# Designing a Minibinder Against a Rhodobacterales DUF167 Domain-Containing Protein

The target is a DUF167 domain-containing protein from Rhodobacterales, and the binder is a 92-residue minibinder.

Target sequence: METGDTITVKVTPKASRARIAEGAEGGLHVYVTVAPENGRANAEVQKALAKHLGLPKTALKLIRGEKSREKTFQRV

Starting binder, the first template: SEAIRRRLRRIYERIFELVRAGGDSEEAEVLADFALEAGSSGSPRAEERYAALLSRVRSSLSPEIQRLLAELYELARSSGERWSTSDLDYSF

Structure prediction before any mutation:
Amino acid sequence: METGDTITVKVTPKASRARIAEGAEGGLHVYVTVAPENGRANAEVQKALAKHLGLPKTALKLIRGEKSREKTFQRV
Amino acid sequence: SEAIRRRLRRIYERIFELVRAGGDSEEAEVLADFALEAGSSGSPRAEERYAALLSRVRSSLSPEIQRLLAELYELARSSGERWSTSDLDYSF
């Protein structure tokens, strides 16, 4: 993933364990254990996604979907 | 339809409750997402991916989870509408 690239993921909150899986139509589903409330899910998704991509979490910025299960992050 | 959406949500949430209770495989959560999307997509690729994942983990799923997944898939398929997990949210 190059600087400036974006990635869109689907988020499933309140899951039994944090993990990332491929969805039925391809693409990433990010599972987090926290409830979907003001910023908590976003922070966990950023952390999990950065780990999956092999990036520091400060390299990903949420640019779309702050209050949506479908979120877009940009490599910065 | 709203009635279908409510029923899909009820089934979906029940699967997650059972997994959280610790008696079933965590893969059931992924399967719930797969069942909803594949059942309503009309995509052979999505259906194949769902069937493959289900086959791989079926022995780790309780009979109740298996019944709920089948119900979720069939309801999504018979609805004639396309569904995603985002459609089941009632608030964020």

Nothing here was tested in the lab: the structures, and every effect on binding, are a model's predictions.

## Trial 1

What happens when F16D/E29R/A46F changes three contact residues at once? On the binder's helix 1, F16 rests against T12 and A15 of the target. On helix 2, E29 hydrogen-bonds to S16 and pairs with the positive charge of R19. On helix 3, A46 touches A24.

The trio is predicted to weaken binding sharply, so the template stays. The model finds no reliable placement for this variant, which leaves no new contacts to read. One likely factor is charge: R29 would bring a positive side chain to the place where E29 had met R19.

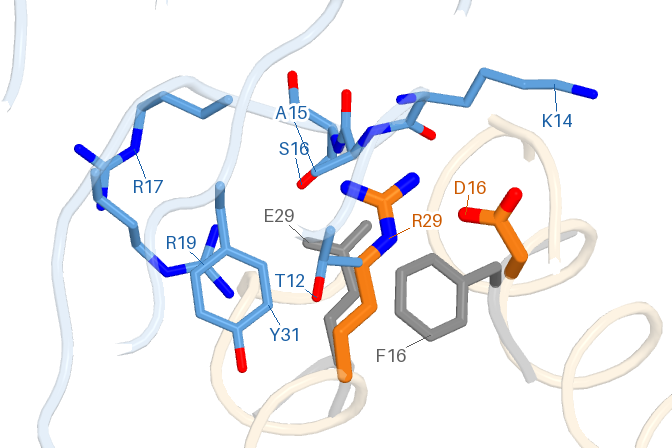
Close-up of F16D and E29R near target residues T12, A15, S16 and R19, with the old side chains gray, the new ones orange and the target's residues blue. Throughout, dashed lines are the polar contacts of just the one model drawn; only those that persist from model to model count as bonds in the text.

## Trial 2

Can two neighbors on helix 2 be exchanged with E26S/V30I? E26 pairs with the target's R17, and its backbone hydrogen-bonds to R19. V30 sits against A21 and Y31.

Together they are predicted to strengthen binding, and both are carried into the new template. S26 gives up the charge pair but keeps the backbone bond to R19 and adds a side-chain bond to it. I30 still covers A21 and Y31 and now reaches R19 as well. The larger greasy side chain probably helps, though the two changes were not tried separately.

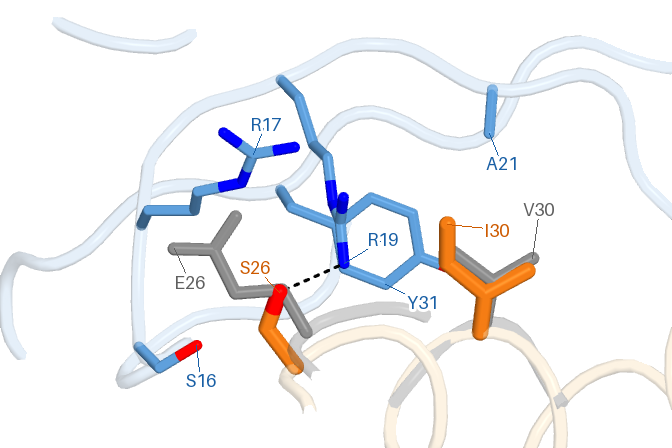
Close-up of E26S and V30I beside target residues R17, R19, A21 and Y31.

## Trial 3

How does the interface respond to E29Y/A46M? In the template, E29 lies along A15 and S16 of the target and hydrogen-bonds to S16, while A46 touches A24.

The pair is predicted to weaken binding sharply, and the template is kept. Again the model offers no dependable pose. Tyrosine is bulkier than glutamate and carries no negative charge, so it may be a poor stand-in beside S16, but A46M could share the blame.

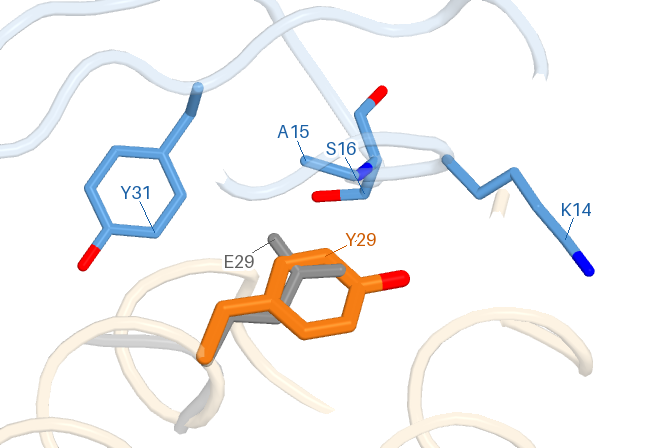
Close-up of E29Y near target residues K14, A15, S16 and Y31.

## Trial 4

Does the charge at position 37 matter? E37T tests it alone. From helix 2, E37 forms a salt bridge with the target's K10 and hydrogen-bonds to H29 and to the backbone of A24.

Predicted binding is about the same, so the template does not change. T37 loses all three of those interactions and settles against A24 and E25, while the binder's R49 gains contact with A24. The contacts alone don't explain why so visible a loss costs so little.

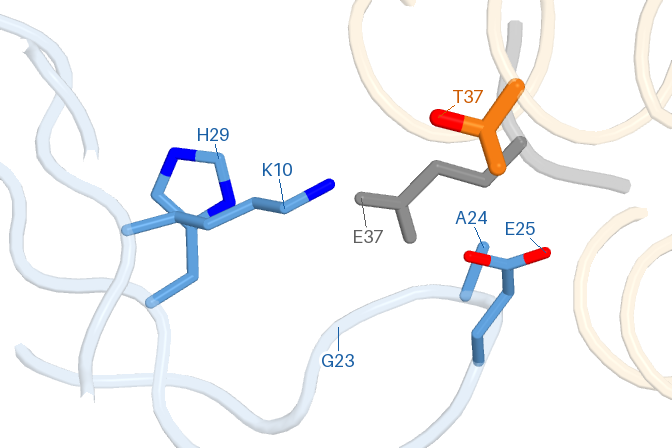
Close-up of E37T with target residues K10, A24, E25 and H29.

## Trial 5

What if three contact residues are altered more conservatively, with F16A/E29D/F34Y? F16 touches T12, E29 holds S16 through hydrogen bonds, and F34, on helix 2, covers G23 and A24 of the target.

This set is predicted to weaken binding sharply, and the template stands. No trustworthy pose emerges. Alanine offers far less surface than phenylalanine and aspartate is shorter than glutamate, so lost reach is a plausible cause; the trial cannot say which change matters most.

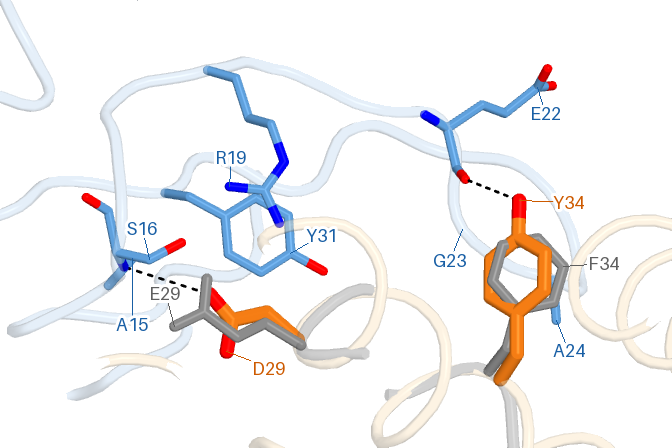
Close-up of E29D and F34Y near target residues S16, R19, G23 and A24.

## Trial 6

What does a negative charge do near the end of the binder? T85E is made alone on helix 5, where T85 only grazes the target's R69.

The change is predicted to strengthen binding, and E85 joins the template. Yet E85 itself makes no lasting contact with the target. The differences lie elsewhere: the binder's D33 now forms a salt bridge with R69 and F34 reaches E22, while D33 loses its contact with Y31 and D89 its contact with R69. How E85 brings this about is not clear from the contacts.

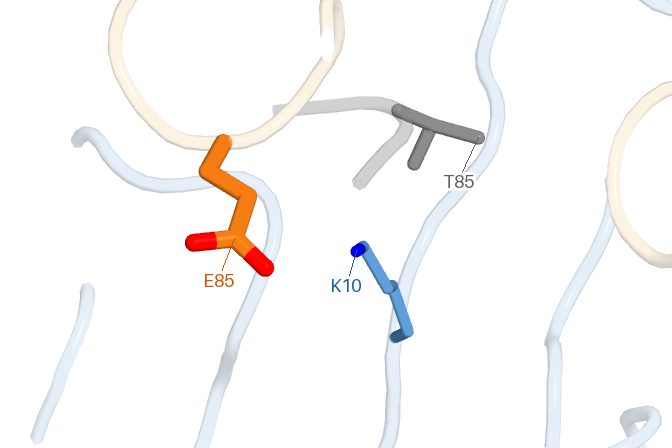
Close-up of T85E, with the old binder laid onto the new pose and target residue K10 drawn.

## Trial 7

Can positive charges be added at the edge with E48R/L88R? E48, on helix 3, has no steady target contact, and L88, on helix 5, lightly touches R69.

The pair is predicted to strengthen binding, and both arginines are kept. Neither touches the target steadily. Instead, two arginines already on helix 3 gain ground: R45 hydrogen-bonds to the backbone of E25, and R49 meets E22 and the backbone of A24. The contacts don't show which change is responsible, or why.

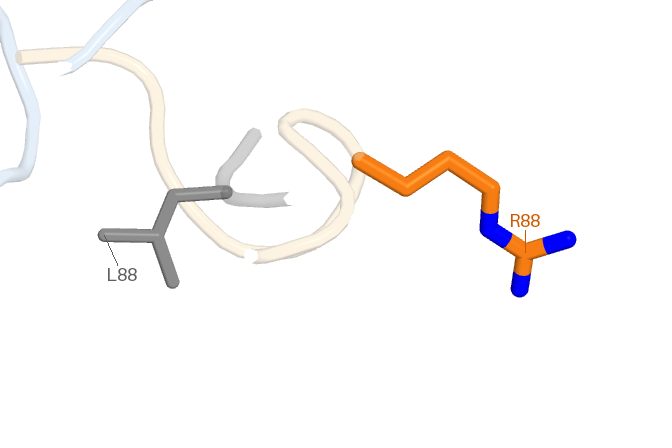
Close-up of L88R, with the old binder laid onto the new pose and no target residue close enough to be drawn.

## Trial 8

Would an acid at position 26 do the work of serine? A3R/S26D tries it, alongside a helix 1 residue that doesn't touch the target. S26 hydrogen-bonds to R17 and R19, and its backbone also bonds to R19.

Predicted binding is essentially unchanged, so the template keeps A3 and S26. D26 forms a salt bridge with R17 and retains the backbone bond to R19. A reasonable reading is that one polar arrangement replaces another of similar worth.

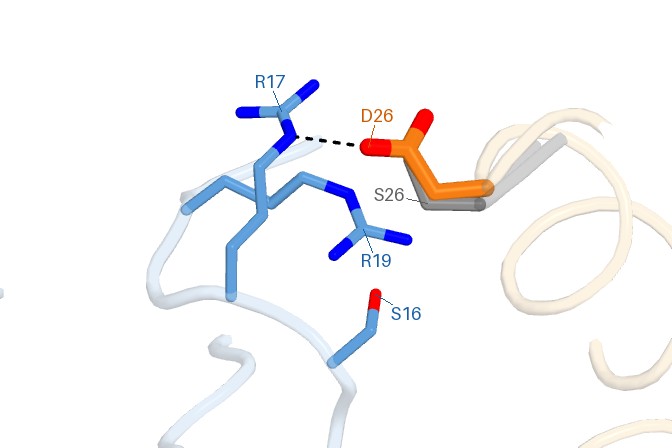
Close-up of S26D with target residues S16, R17 and R19.

## Trial 9

Can aromatic and greasy side chains replace polar ones in D33F/E37Y/Y90V? On helix 2, D33 hydrogen-bonds to T12 and Y31, touches H29 and pairs with R69. E37 pairs with K10 and bonds to H29 and to the backbone of A24. In the C-terminal loop, Y90 rests on P36.

The trio is predicted to weaken binding sharply, and the template remains. The model cannot place the variant with confidence. Phenylalanine can neither pair with R69 nor hydrogen-bond through its side chain, which may be part of the problem.

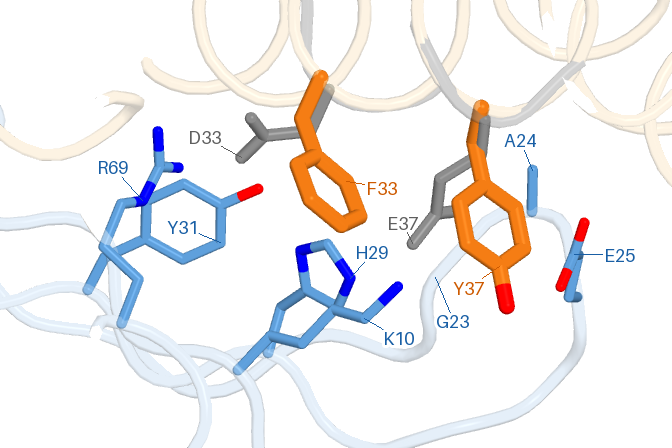
Close-up of D33F and E37Y near target residues K10, H29, Y31 and R69.

## Trial 10

What does S26D do in different company? Here it comes with E27D and A38M, all on helix 2. S26 bonds to R17 and R19, E27 only brushes those arginines, and A38 has no steady target contact.

The set is predicted to strengthen binding, and all three changes enter the template. D26 pairs with R17, lies against R17 and R19, and keeps its backbone bond to R19. D27 and M38 make no steady contact. Elsewhere, the binder's S43 bonds to E25, D33 regains Y31 and R20 meets S16, while I30 loses R19. Negative charge suits this arginine-rich patch, but S26D made no clear difference in trial 8, so it can't be given the credit.

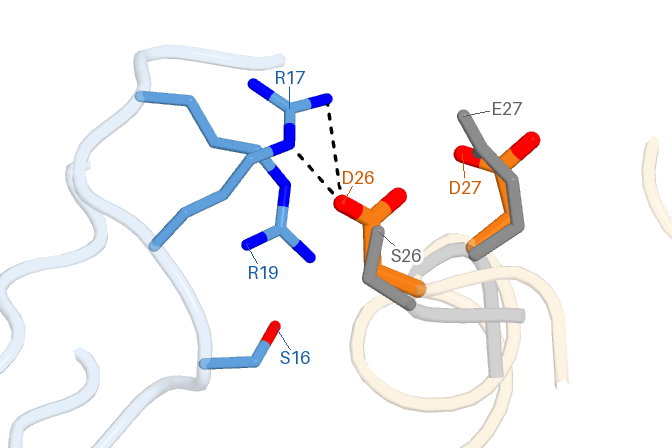
Close-up of S26D and E27D with target residues S16, R17 and R19.

## Trial 11

How much do the helix 1 aromatics contribute? Y12R/F16A replaces two of them, and M38A reverses an earlier change. Y12 lightly touches T12 and R69, F16 covers T12 and A15, and M38 has no steady contact.

Together these are predicted to weaken binding sharply, and the template holds. R12 has only passing contact with T12 and Y31, and A16 with K14 and S16. The small alanine probably leaves uncovered what the phenylalanine ring had covered.

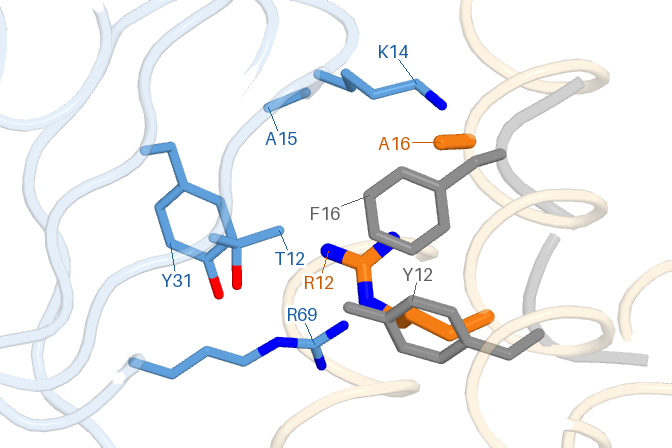
Close-up of Y12R and F16A near target residues T12, K14, A15, Y31 and R69.

## Trial 12

Are close relatives good enough? R20K/E29Q/I30V swaps each residue for a similar one. R20, on helix 1, hydrogen-bonds to the backbone of K14 and touches S16. E29 bonds to S16 and pairs with R19. I30 covers A21 and Y31.

The combination is predicted to weaken binding sharply, so none of it is kept. K20 merely grazes K14, Q29 touches A15 and Y31 without bonding to S16, and V30 keeps only Y31. Glutamine has glutamate's size but not its charge, so the lost pairing with R19 likely contributes.

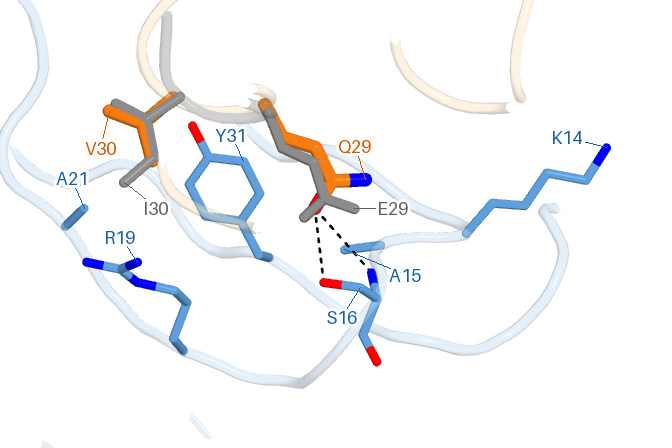
Close-up of R20K's partners E29Q and I30V with target residues A15, S16, R19, A21 and Y31.

## Trial 13

Can the side-chain character be reshuffled with E29I/I30Y/F92M? E29 bonds to S16 and pairs with R19, and I30 covers A21 and Y31. F92, the binder's last residue, reaches a broad patch including V11, P13, P36, K67 and R69, with backbone bonds to P36, A41 and N42.

The trio is predicted to weaken binding, and the template is unchanged. Y30 keeps A21 and Y31 and bonds to the backbone of E22, but I29 and M92 make only slight contact. Isoleucine cannot replace glutamate's charge or hydrogen bonds, a likely part of the loss.

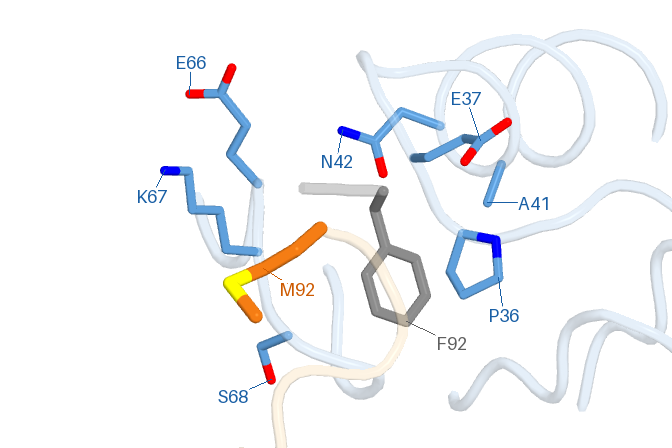
Close-up of F92M with target residues P36, E37, A41, N42 and K67.

## Trial 14

What can be changed around A24 and E25 of the target? F34I/S43E/A46M alters three residues there. F34 covers G23 and A24, S43, in a loop, hydrogen-bonds to E25, and A46 touches A24.

Binding is predicted to weaken sharply, and the template stays. There is no reliable pose to examine. E43 would face the like charge of E25, a plausible source of repulsion, though the other two changes may matter as much.

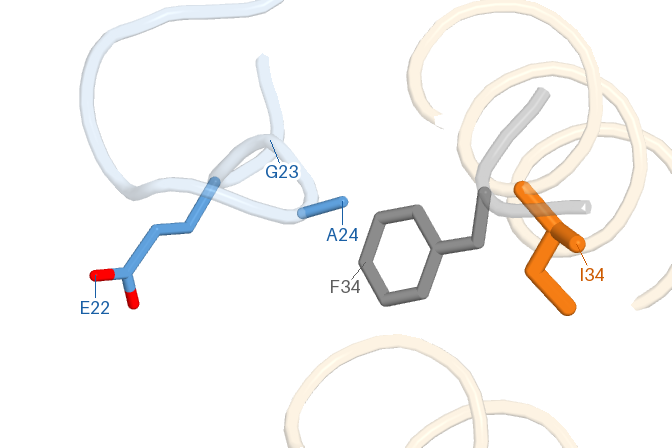
Close-up of F34I near target residues E22, G23 and A24.

## Trial 15

Would the opposite charge at position 43 fare differently? S43R comes with R45F and D87Q. S43 bonds to E25, R45 to the backbone of E25, and D87, on helix 5, brushes R69.

This set too is predicted to weaken binding sharply, and the template is retained. The model doesn't settle on a pose. R43 could in principle attract E25, so the loss may owe more to R45F, which removes a positive, hydrogen-bonding side chain. That remains a guess.

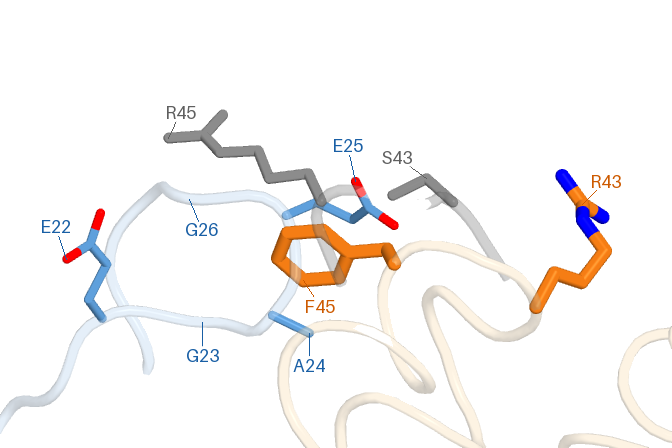
Close-up of S43R and R45F near target residues E22, A24 and E25.

## Trial 16

Can position 30 take a charge? D27E/I30D/S91P tests this along with a loop change. D27 has no steady contact, I30 covers A21 and Y31, and S91 bonds to the backbone of N38 while its own backbone pairs with G39.

The trio is predicted to weaken binding, so the template is kept. D30 gains a salt bridge with R19 but gives up A21 and Y31, and P91 only skims P36. The new charge pair probably doesn't repay the lost greasy contact, although S91P may also contribute.

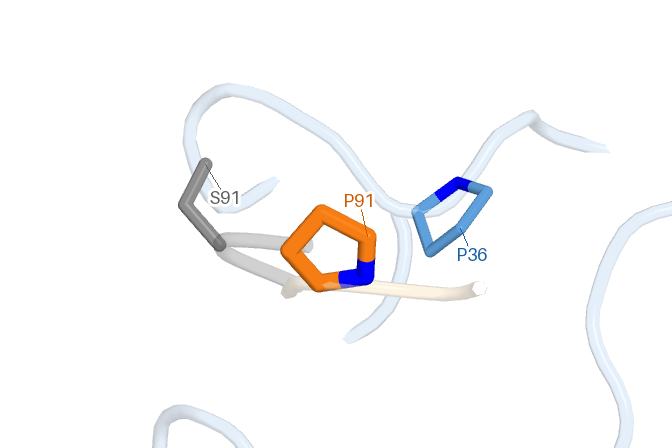
Close-up of S91P, with the old binder laid onto the new pose and target residue P36 drawn.

## Trial 17

What if position 91 receives a polar residue instead? D24E/Q66R/S91N makes that change together with two at positions lacking steady target contact. S91 has the same bonds to N38 and G39 as before.

The set is predicted to strengthen binding, and all three changes are carried forward. The backbone of N91 now bonds with P36 and E37, the backbone of F92 gains G39, and R45 lies against E25. E24 and R66 still don't touch the target steadily. The shifted backbone bonds may help, but no single change can be credited.

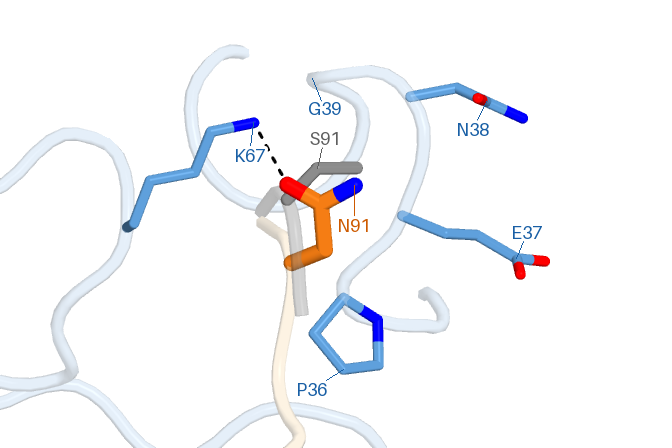
Close-up of S91N with target residues P36, E37, N38 and G39.

## Trial 18

How do three contact residues respond to E29Y/R45M/F92Q? E29 bonds to S16 and pairs with R19. R45 touches E25 and bonds to its backbone. F92 spreads over V11, P13, P36, K67, R69 and their neighbors.

The trio is predicted to weaken binding sharply, and the template remains. Y29 touches A15 and Y31, M45 has no steady contact, and Q92 keeps only E37. The binder's D26 and D27 both gain salt bridges with R19, evidently without making up the difference. Glutamine lacks phenylalanine's broad aromatic face, a likely part of the cost.

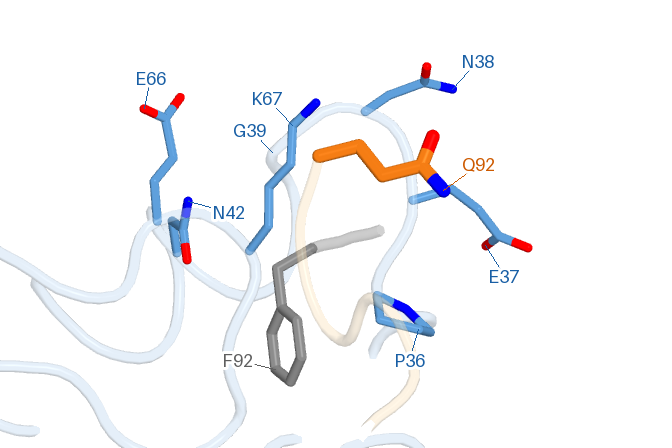
Close-up of F92Q with target residues P36, E37, G39, N42 and K67.

## The best design

The best design is the one formed in trial 17, predicted to bind far more strongly than the starting binder.

Final binder: SEAIRRRLRRIYERIFELVRAGGESDDAEILADFALEMGSSGSPRAERRYAALLSRVRSSLSPEIRRLLAELYELARSSGERWSESDRDYNF

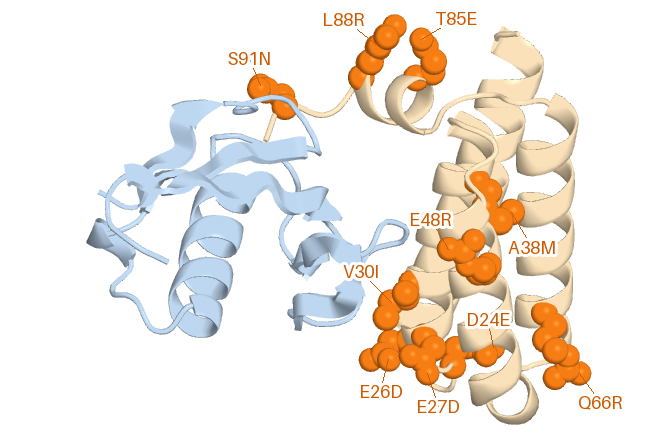
The whole final complex, with the target pale blue, the binder pale orange and the side chains that differ from the start shown as orange spheres.

## What this target wants from a binder

The predictions favor a negative, hydrogen-bonding side chain at position 29, facing S16 and R19. Glutamate fills that role; arginine, tyrosine, aspartate, glutamine and isoleucine all appeared in weaker designs, though always with other changes. Position 26, by R17 and R19, is more forgiving: glutamate, serine and aspartate all appear in workable designs. D33 is worth keeping for its bonds to T12 and Y31 and its pairing with R69.

Greasy and aromatic surface matters too. The predictions favor phenylalanine at 16, 34 and 92, and isoleucine at 30, against A21 and Y31. Smaller, polar or charged replacements at these positions came only in losing groups, so their separate costs are unknown.

Near E22 and E25, arginines at 45 and 49 fit the target's negative charge, and A46 is best left small. Position 37 is less strict, since threonine alone did about as well as glutamate. At 91, asparagine came with a gain and proline with a loss, each in a group.

Finally, residues without steady contact can still matter: T85E, tested alone, is predicted to help for reasons the contacts don't reveal. What to avoid is clearer: trading away the charge at 29 or the broad aromatic contacts, particularly several at once.